# Editing a nanobody against a YbjN domain-containing protein

The target was a bacterial YbjN domain-containing protein: MVNREDVVNFLHRMDLEFEEVAEGMWTAYPDEQDGGAPLVINHAPPLLVFRLKVLDVPQDQQKCSDLYRALLRANATELVHAAYGLEEDDVILTESLELENLDFNEFQATVDSFQMALATHLDSLAGYRDC

The starting nanobody, numbered sequentially along its chain, was: QVQLQESGGGLVQAGGSLRLSCAASERLSNIYLIGWYRQAPGKEREFVATITRGGKTYYADSVKGRFTISRDNAKNTVYLQMNSLKPEDTAVYYCAALVFRDYSQYMYWGQGTQVTVSS

All structures and binding effects described here, however plausible, were computed rather than measured.

## CDR2 and CDR1 around target Leu47

The Tyr58Lys form was predicted to perform far worse than the starting design, which remained the reference, the best design so far. In CDR2, Tyr58 had rested against target Pro46, Leu47 and Glu98. The lysine variant could not be placed reliably, so the need for a broad ring here was only an inference.

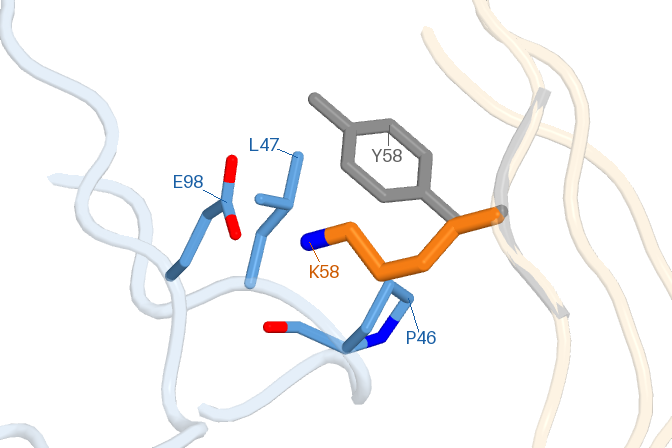
Tyr58Lys laid onto the earlier pose, with the old side chain gray, the new one orange, and target Pro46, Leu47 and Glu98 blue. Each close-up shows one of several predicted models, with close polar atoms joined by dashes; the discussion ignores those that don't recur across predictions.

The Tyr32Phe variant outperformed the reference in predicted binding and replaced it. In CDR1, Tyr32 had touched target Val49 and hydrogen-bonded to target Ser96, whereas Phe32 lay against target Leu47. Binder Gln105 gained a hydrogen bond to target Asn42, and binder Leu98 left target Val49. The hydroxyl's bond may not have repaid the cost of shedding water.

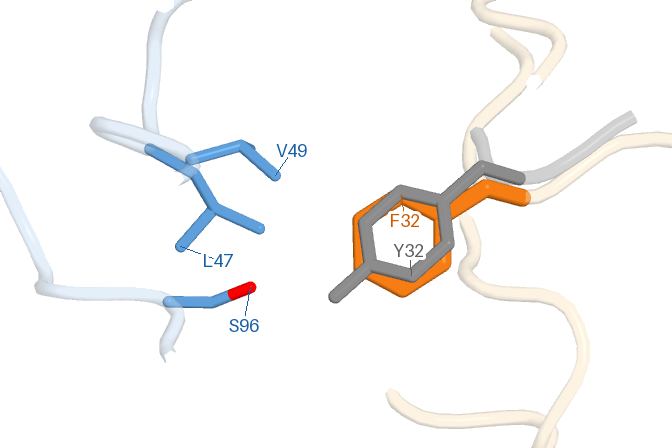
Tyr32Phe with target Leu47, Val49 and Ser96.

## CDR3 and CDR2 along the target's strands

The Gln105Glu variant showed essentially unchanged predicted binding and was not kept. In CDR3, Gln105 had hydrogen-bonded to target Asn42 and the backbone of target Val49. Glutamate, which lacks the amide's hydrogen donor, exchanged those bonds for a salt bridge with target Arg51, apparently an even trade.

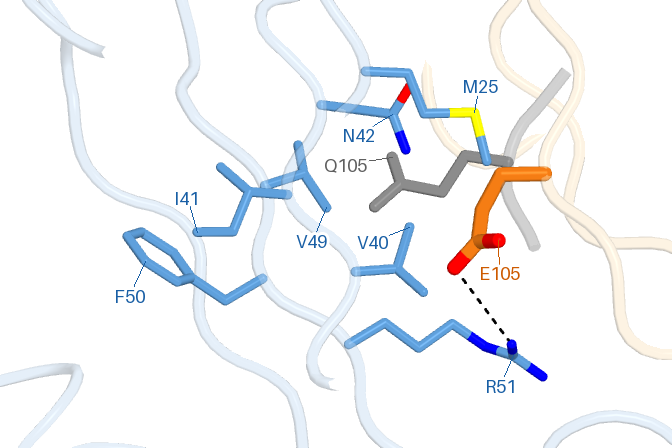
Gln105Glu with target Met25, Val40, Asn42, Val49 and Arg51.

According to the prediction, Tyr58Trp bound about as well as the reference, so tyrosine stayed. Tryptophan preserved the packing against target Pro46 and Leu47 but lost target Glu98. Set beside the lysine result, this suggested that covering the two nonpolar residues mattered more than which aromatic ring did it.

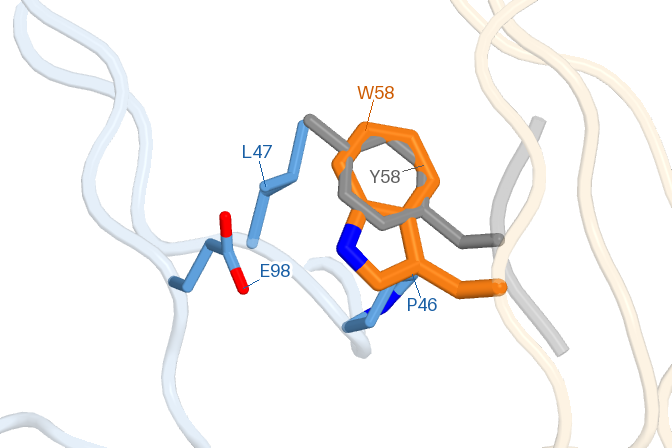
Tyr58Trp with target Pro46, Leu47 and Glu98.

The Asp102Gly form was predicted to perform better and became the reference. Asp102 in CDR3 had made no lasting contact, while the glycine backbone hydrogen-bonded to target Arg51. Glycine's flexibility may have let the loop settle closer. Among other shifts, binder Lys56 formed a salt bridge with target Glu98, binder Tyr103 reached target Ala37, and binder Leu98 regained target Val49.

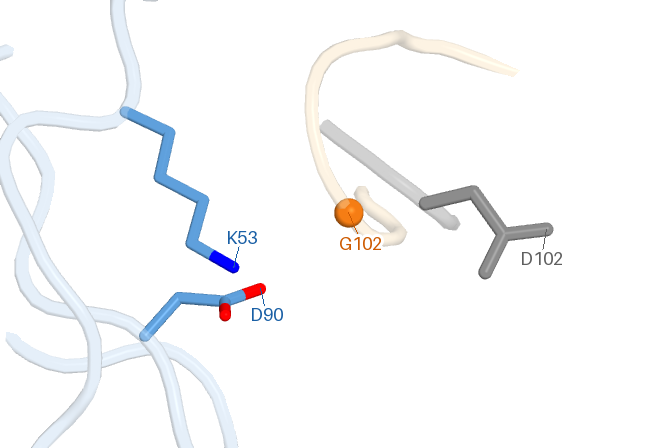
Asp102Gly with target Lys53 and Asp90.

The variant combining Thr52Leu and Gln105Gly surpassed the reference in computed binding, and both edits were carried forward. In CDR2, Thr52 had lacked a steady partner, whereas leucine made a hydrophobic contact with target Leu47. Gly105 gave up glutamine's hydrogen bonds and only grazed target Met25 and Val40. The new packing may have outweighed that loss, but neither edit was tested alone.

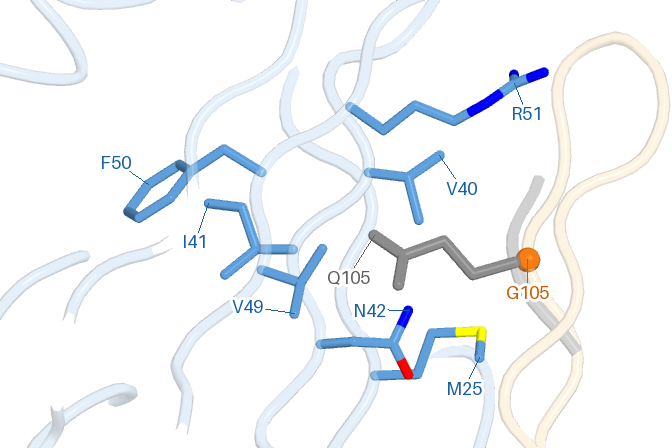
Gln105Gly with target Met25, Val40, Asn42, Val49 and Arg51.

## Around target Glu87 and Arg51

The Arg53Leu variant showed far poorer predicted binding and was dropped. Arg53 in CDR2 had lain against target Glu87 and formed a salt bridge with it, while the shorter, uncharged leucine found no stable contact. Binder Gly102 also lost its bond to target Arg51. The charge pair therefore looked like an important anchor.

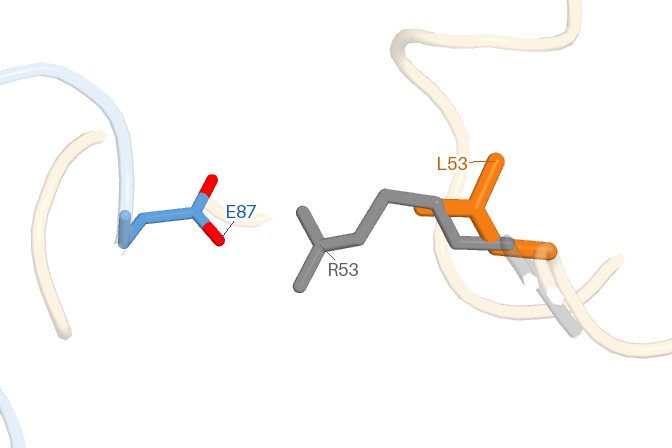
Arg53Leu with target Glu87.

By the prediction, Phe100Leu bound much like the reference, which was retained. Phe100 in CDR3 had touched target Val49 and Arg51, and leucine kept only the latter. New contacts elsewhere, including a hydrogen bond from the binder's Gly105 backbone to target Asn42, may have compensated.

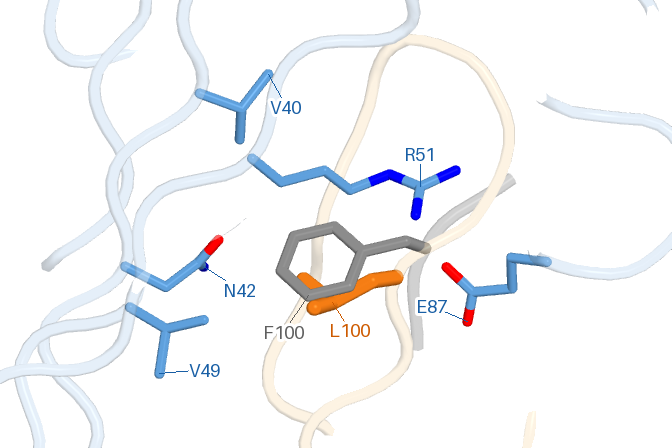
Phe100Leu with target Val40, Asn42, Val49, Arg51 and Glu87.

## CDR3 and CDR1, from target Pro38 to Val49

The form carrying Tyr103Leu and Gly105Gln was predicted to perform far worse, and neither edit was kept. Tyr103 in CDR3 had covered target Ala37, Pro38 and Lys53, of which leucine reached only Lys53. Gln105 hydrogen-bonded to target Asn42, but binder Leu98 lost both that residue and target Val49. Lost packing may have cost more than the bond supplied, though the blame could not be assigned to either edit.

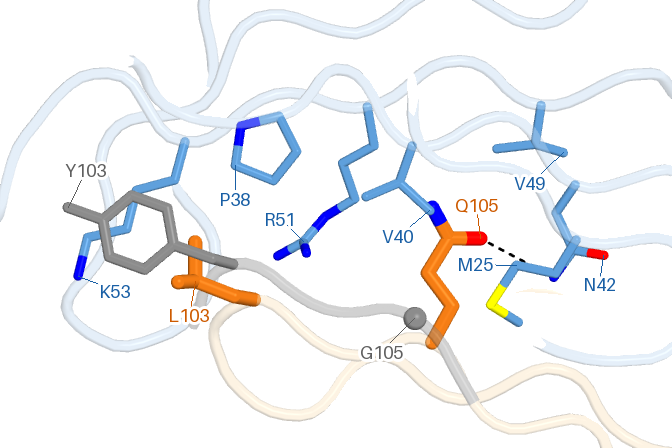
Tyr103Leu and Gly105Gln with target Met25, Pro38, Val40, Asn42 and Lys53.

The Tyr103Ala variant showed about the same modelled binding, leaving the reference in place. Alanine gave up the tyrosine's contacts and sat against target Val40, Arg51 and Leu52 instead. The loop seemed able to offset the missing ring by finding another resting place.

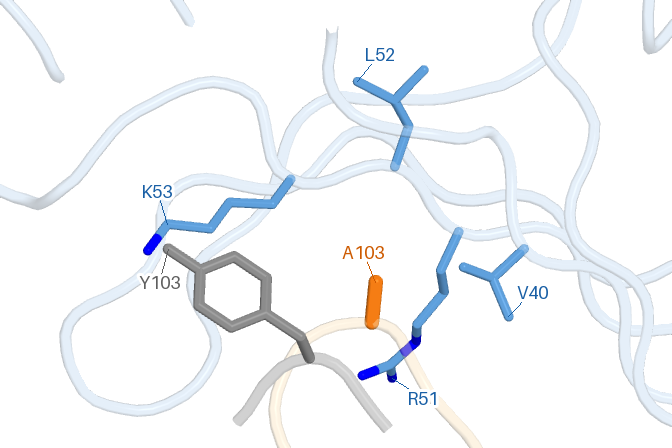
Tyr103Ala with target Val40, Arg51, Leu52 and Lys53, the old binder laid onto the new pose.

The variant with Phe32Tyr and Gly105Arg showed far poorer predicted binding and was set aside. Phe32 had contacted target Val49, and Gly105 had skimmed target Met25 and Val40. No dependable pose emerged, so contacts could not explain the result. Tyrosine had already ranked below phenylalanine at position 32, and a bulky cation may have fitted poorly at 105, but their effects were not separated.

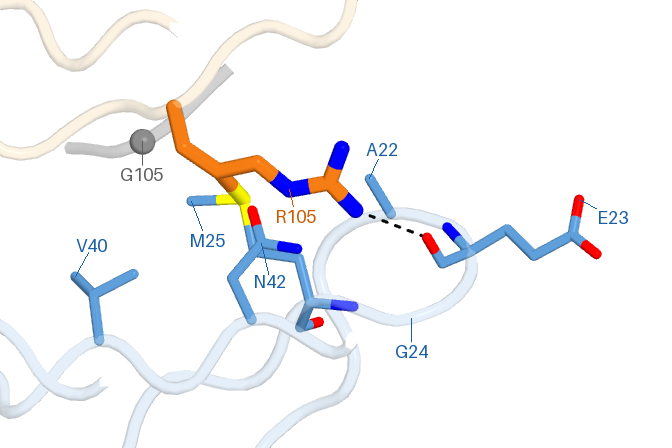
Gly105Arg with target Ala22, Glu23, Gly24, Met25, Val40 and Asn42.

According to the prediction, Tyr103Pro bound comparably to the reference, and it was not adopted. Proline left target Ala37 and Pro38, kept target Lys53, and added target Val40, Arg51 and Leu52. As with alanine, a compact residue appeared to make up for the ring by packing elsewhere.

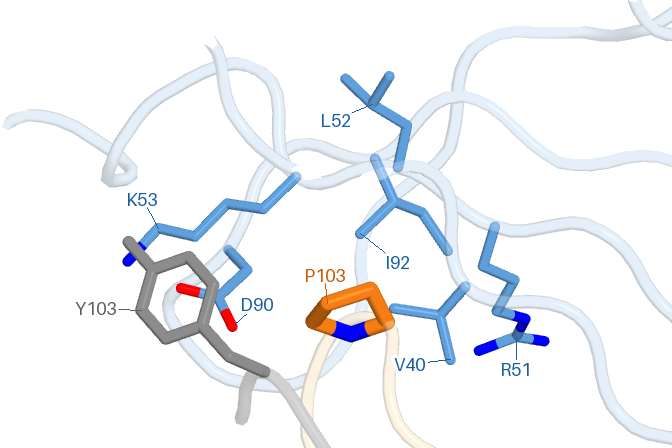
Tyr103Pro with target Val40, Arg51, Leu52 and Lys53, the old binder laid onto the new pose.

## The face bearing target Asn42, Ala44 and Val49

The Leu98Phe form was predicted to perform worse than the reference, so leucine stayed. Leu98 in CDR3 had fitted against target Asn42 and Val49. Phenylalanine kept both and added target Ala44, but binder Phe32 lost target Val49 and binder Tyr103 lost target Ala37. The larger ring may have unsettled its neighbors, despite some new contacts elsewhere.

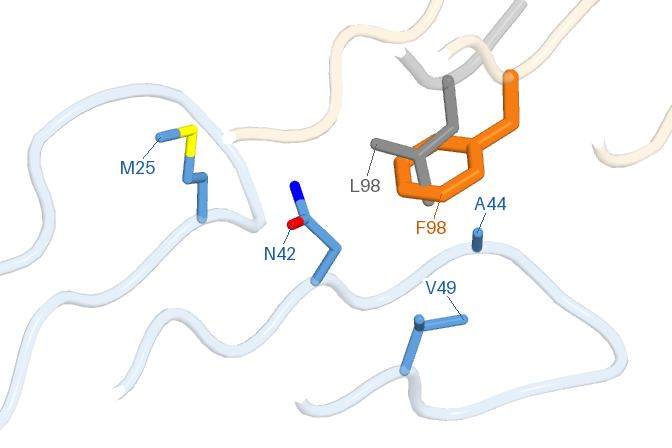
Leu98Phe with target Met25, Asn42, Ala44 and Val49.

The variant pairing Asn30Arg with Phe100Trp fell far below the reference in computed binding and was discarded. Position 30 in CDR1 only brushed target Glu88 before and after. Trp100 retained target Val49 and Arg51 and added target Glu87. These contacts did not explain the drop, and either edit could have caused it.

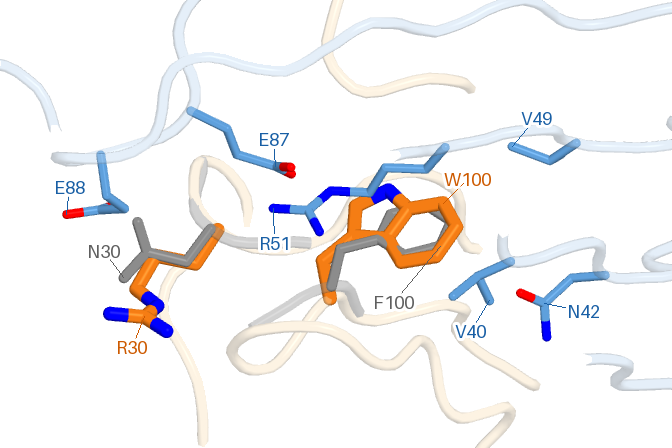
Phe100Trp and Asn30Arg with target Val49, Arg51, Glu87 and Glu88.

The Phe100Gln variant showed little change in predicted binding and was not carried forward. Like leucine, glutamine held target Arg51 and lost target Val49, while the binder's Gly105 backbone bonded to target Asn42. Similar results from a polar and an aliphatic replacement suggested that this ring was dispensable.

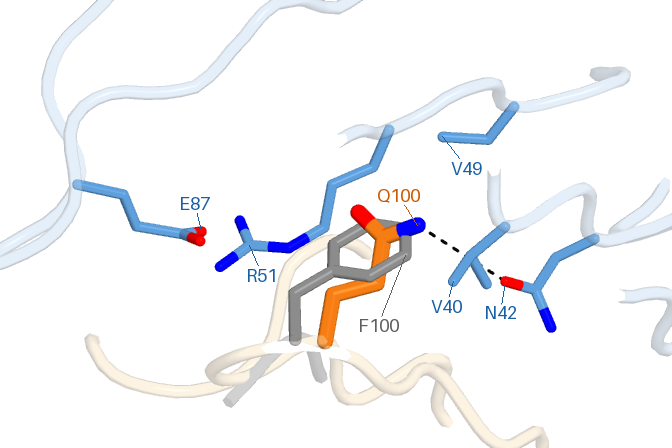
Phe100Gln with target Val40, Asn42, Val49, Arg51 and Glu87.

The prediction had Met107Tyr binding far worse than the reference, so methionine remained. Met107 in CDR3 had made only glancing contact with target Met25 and Ala44. Tyrosine pressed against target Ala44, while binder Tyr103 lost target Ala37 and binder Arg53 lost its packing, though not its salt bridge, with target Glu87. A rigid ring may have shifted the binder, but these modest changes did not account for so large a loss.

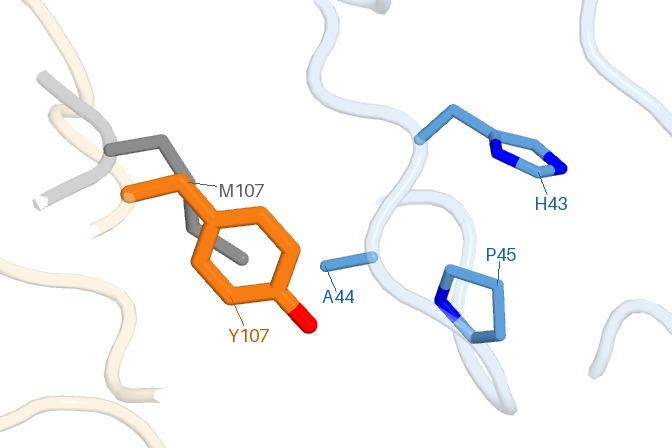
Met107Tyr with target His43, Ala44 and Pro45.

The Phe32Ser form was predicted to perform on a par with the reference, which stood. Serine lost the contact with target Val49, while binder Phe100 gained target Val40 and binder Met107 gained target Ala44. Since a small polar residue was tolerated, tyrosine's earlier disadvantage perhaps came from holding a hydroxyl at the tip of a long ring.

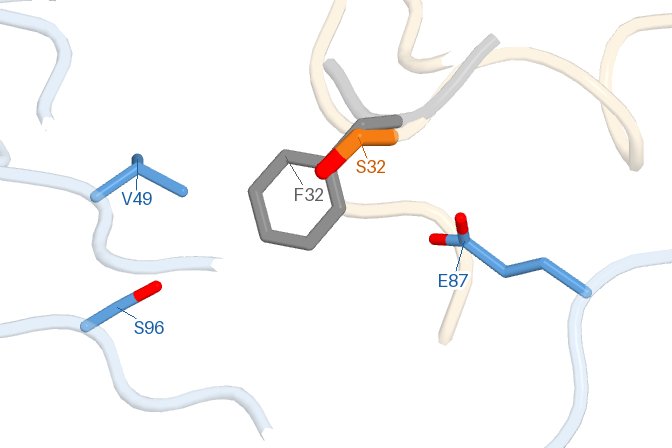
Phe32Ser with target Val49, Glu87 and Ser96.

## The patches at target Leu47 and Pro38

The variant with Leu52Ser and Tyr103Arg underperformed the reference in predicted binding, and neither edit was retained. Ser52 lost the contact with target Leu47, and Arg103 kept only target Pro38. Binder Gly102 also lost its bond to target Arg51. Reduced hydrophobic packing and a positive charge near target Arg51 and Lys53 were both plausible causes, but neither was isolated.

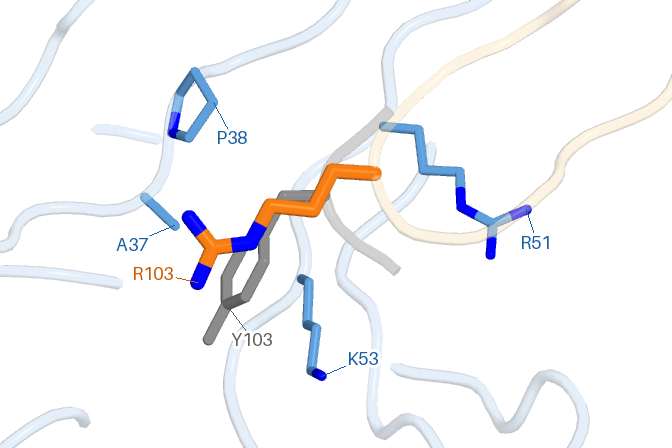
Tyr103Arg with target Ala37, Pro38, Arg51 and Lys53.

## The whole interface

The best design carried Tyr32Phe, Thr52Leu, Asp102Gly and Gln105Gly, and was predicted to bind far better than the start: QVQLQESGGGLVQAGGSLRLSCAASERLSNIFLIGWYRQAPGKEREFVATILRGGKTYYADSVKGRFTISRDNAKNTVYLQMNSLKPEDTAVYYCAALVFRGYSGYMYWGQGTQVTVSS

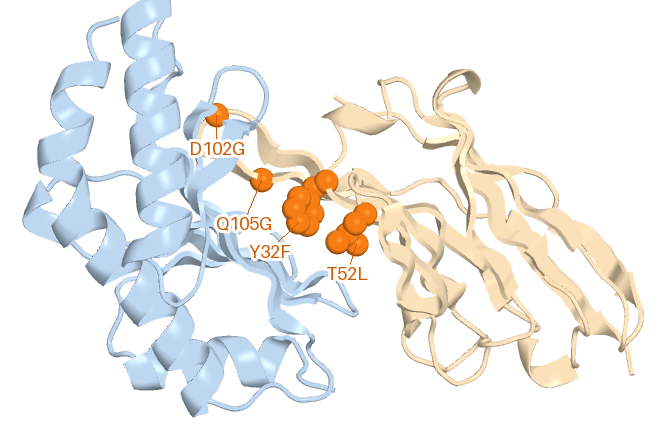
The final complex, with the target pale blue, the binder pale orange and the side chains that differ from the start as orange spheres.

The predictions favored a binder that covered target Pro45, Pro46 and Leu47 with nonpolar surface. This came from an aromatic residue at binder position 58, the untested Tyr37, Phe47 and Thr50, and Leu52, whose benefit was seen only alongside Gly105. They also favored binder Arg53 opposite target Glu87, Leu98 against target Asn42 and Val49, and Gly102, whose backbone bonded to target Arg51 and Asp90 in the final model.

Other binder positions allowed more choice: phenylalanine or serine at 32, phenylalanine, leucine or glutamine at 100, and tyrosine, alanine or proline at 103. The predictions disfavored lysine at 58, leucine at 53, tyrosine at 32, and the aromatic replacements at 98 and 107. Arginine at 30, 103 or 105, tryptophan at 100, serine at 52 and leucine at 103 appeared only in losing pairs, so the evidence against each was weaker.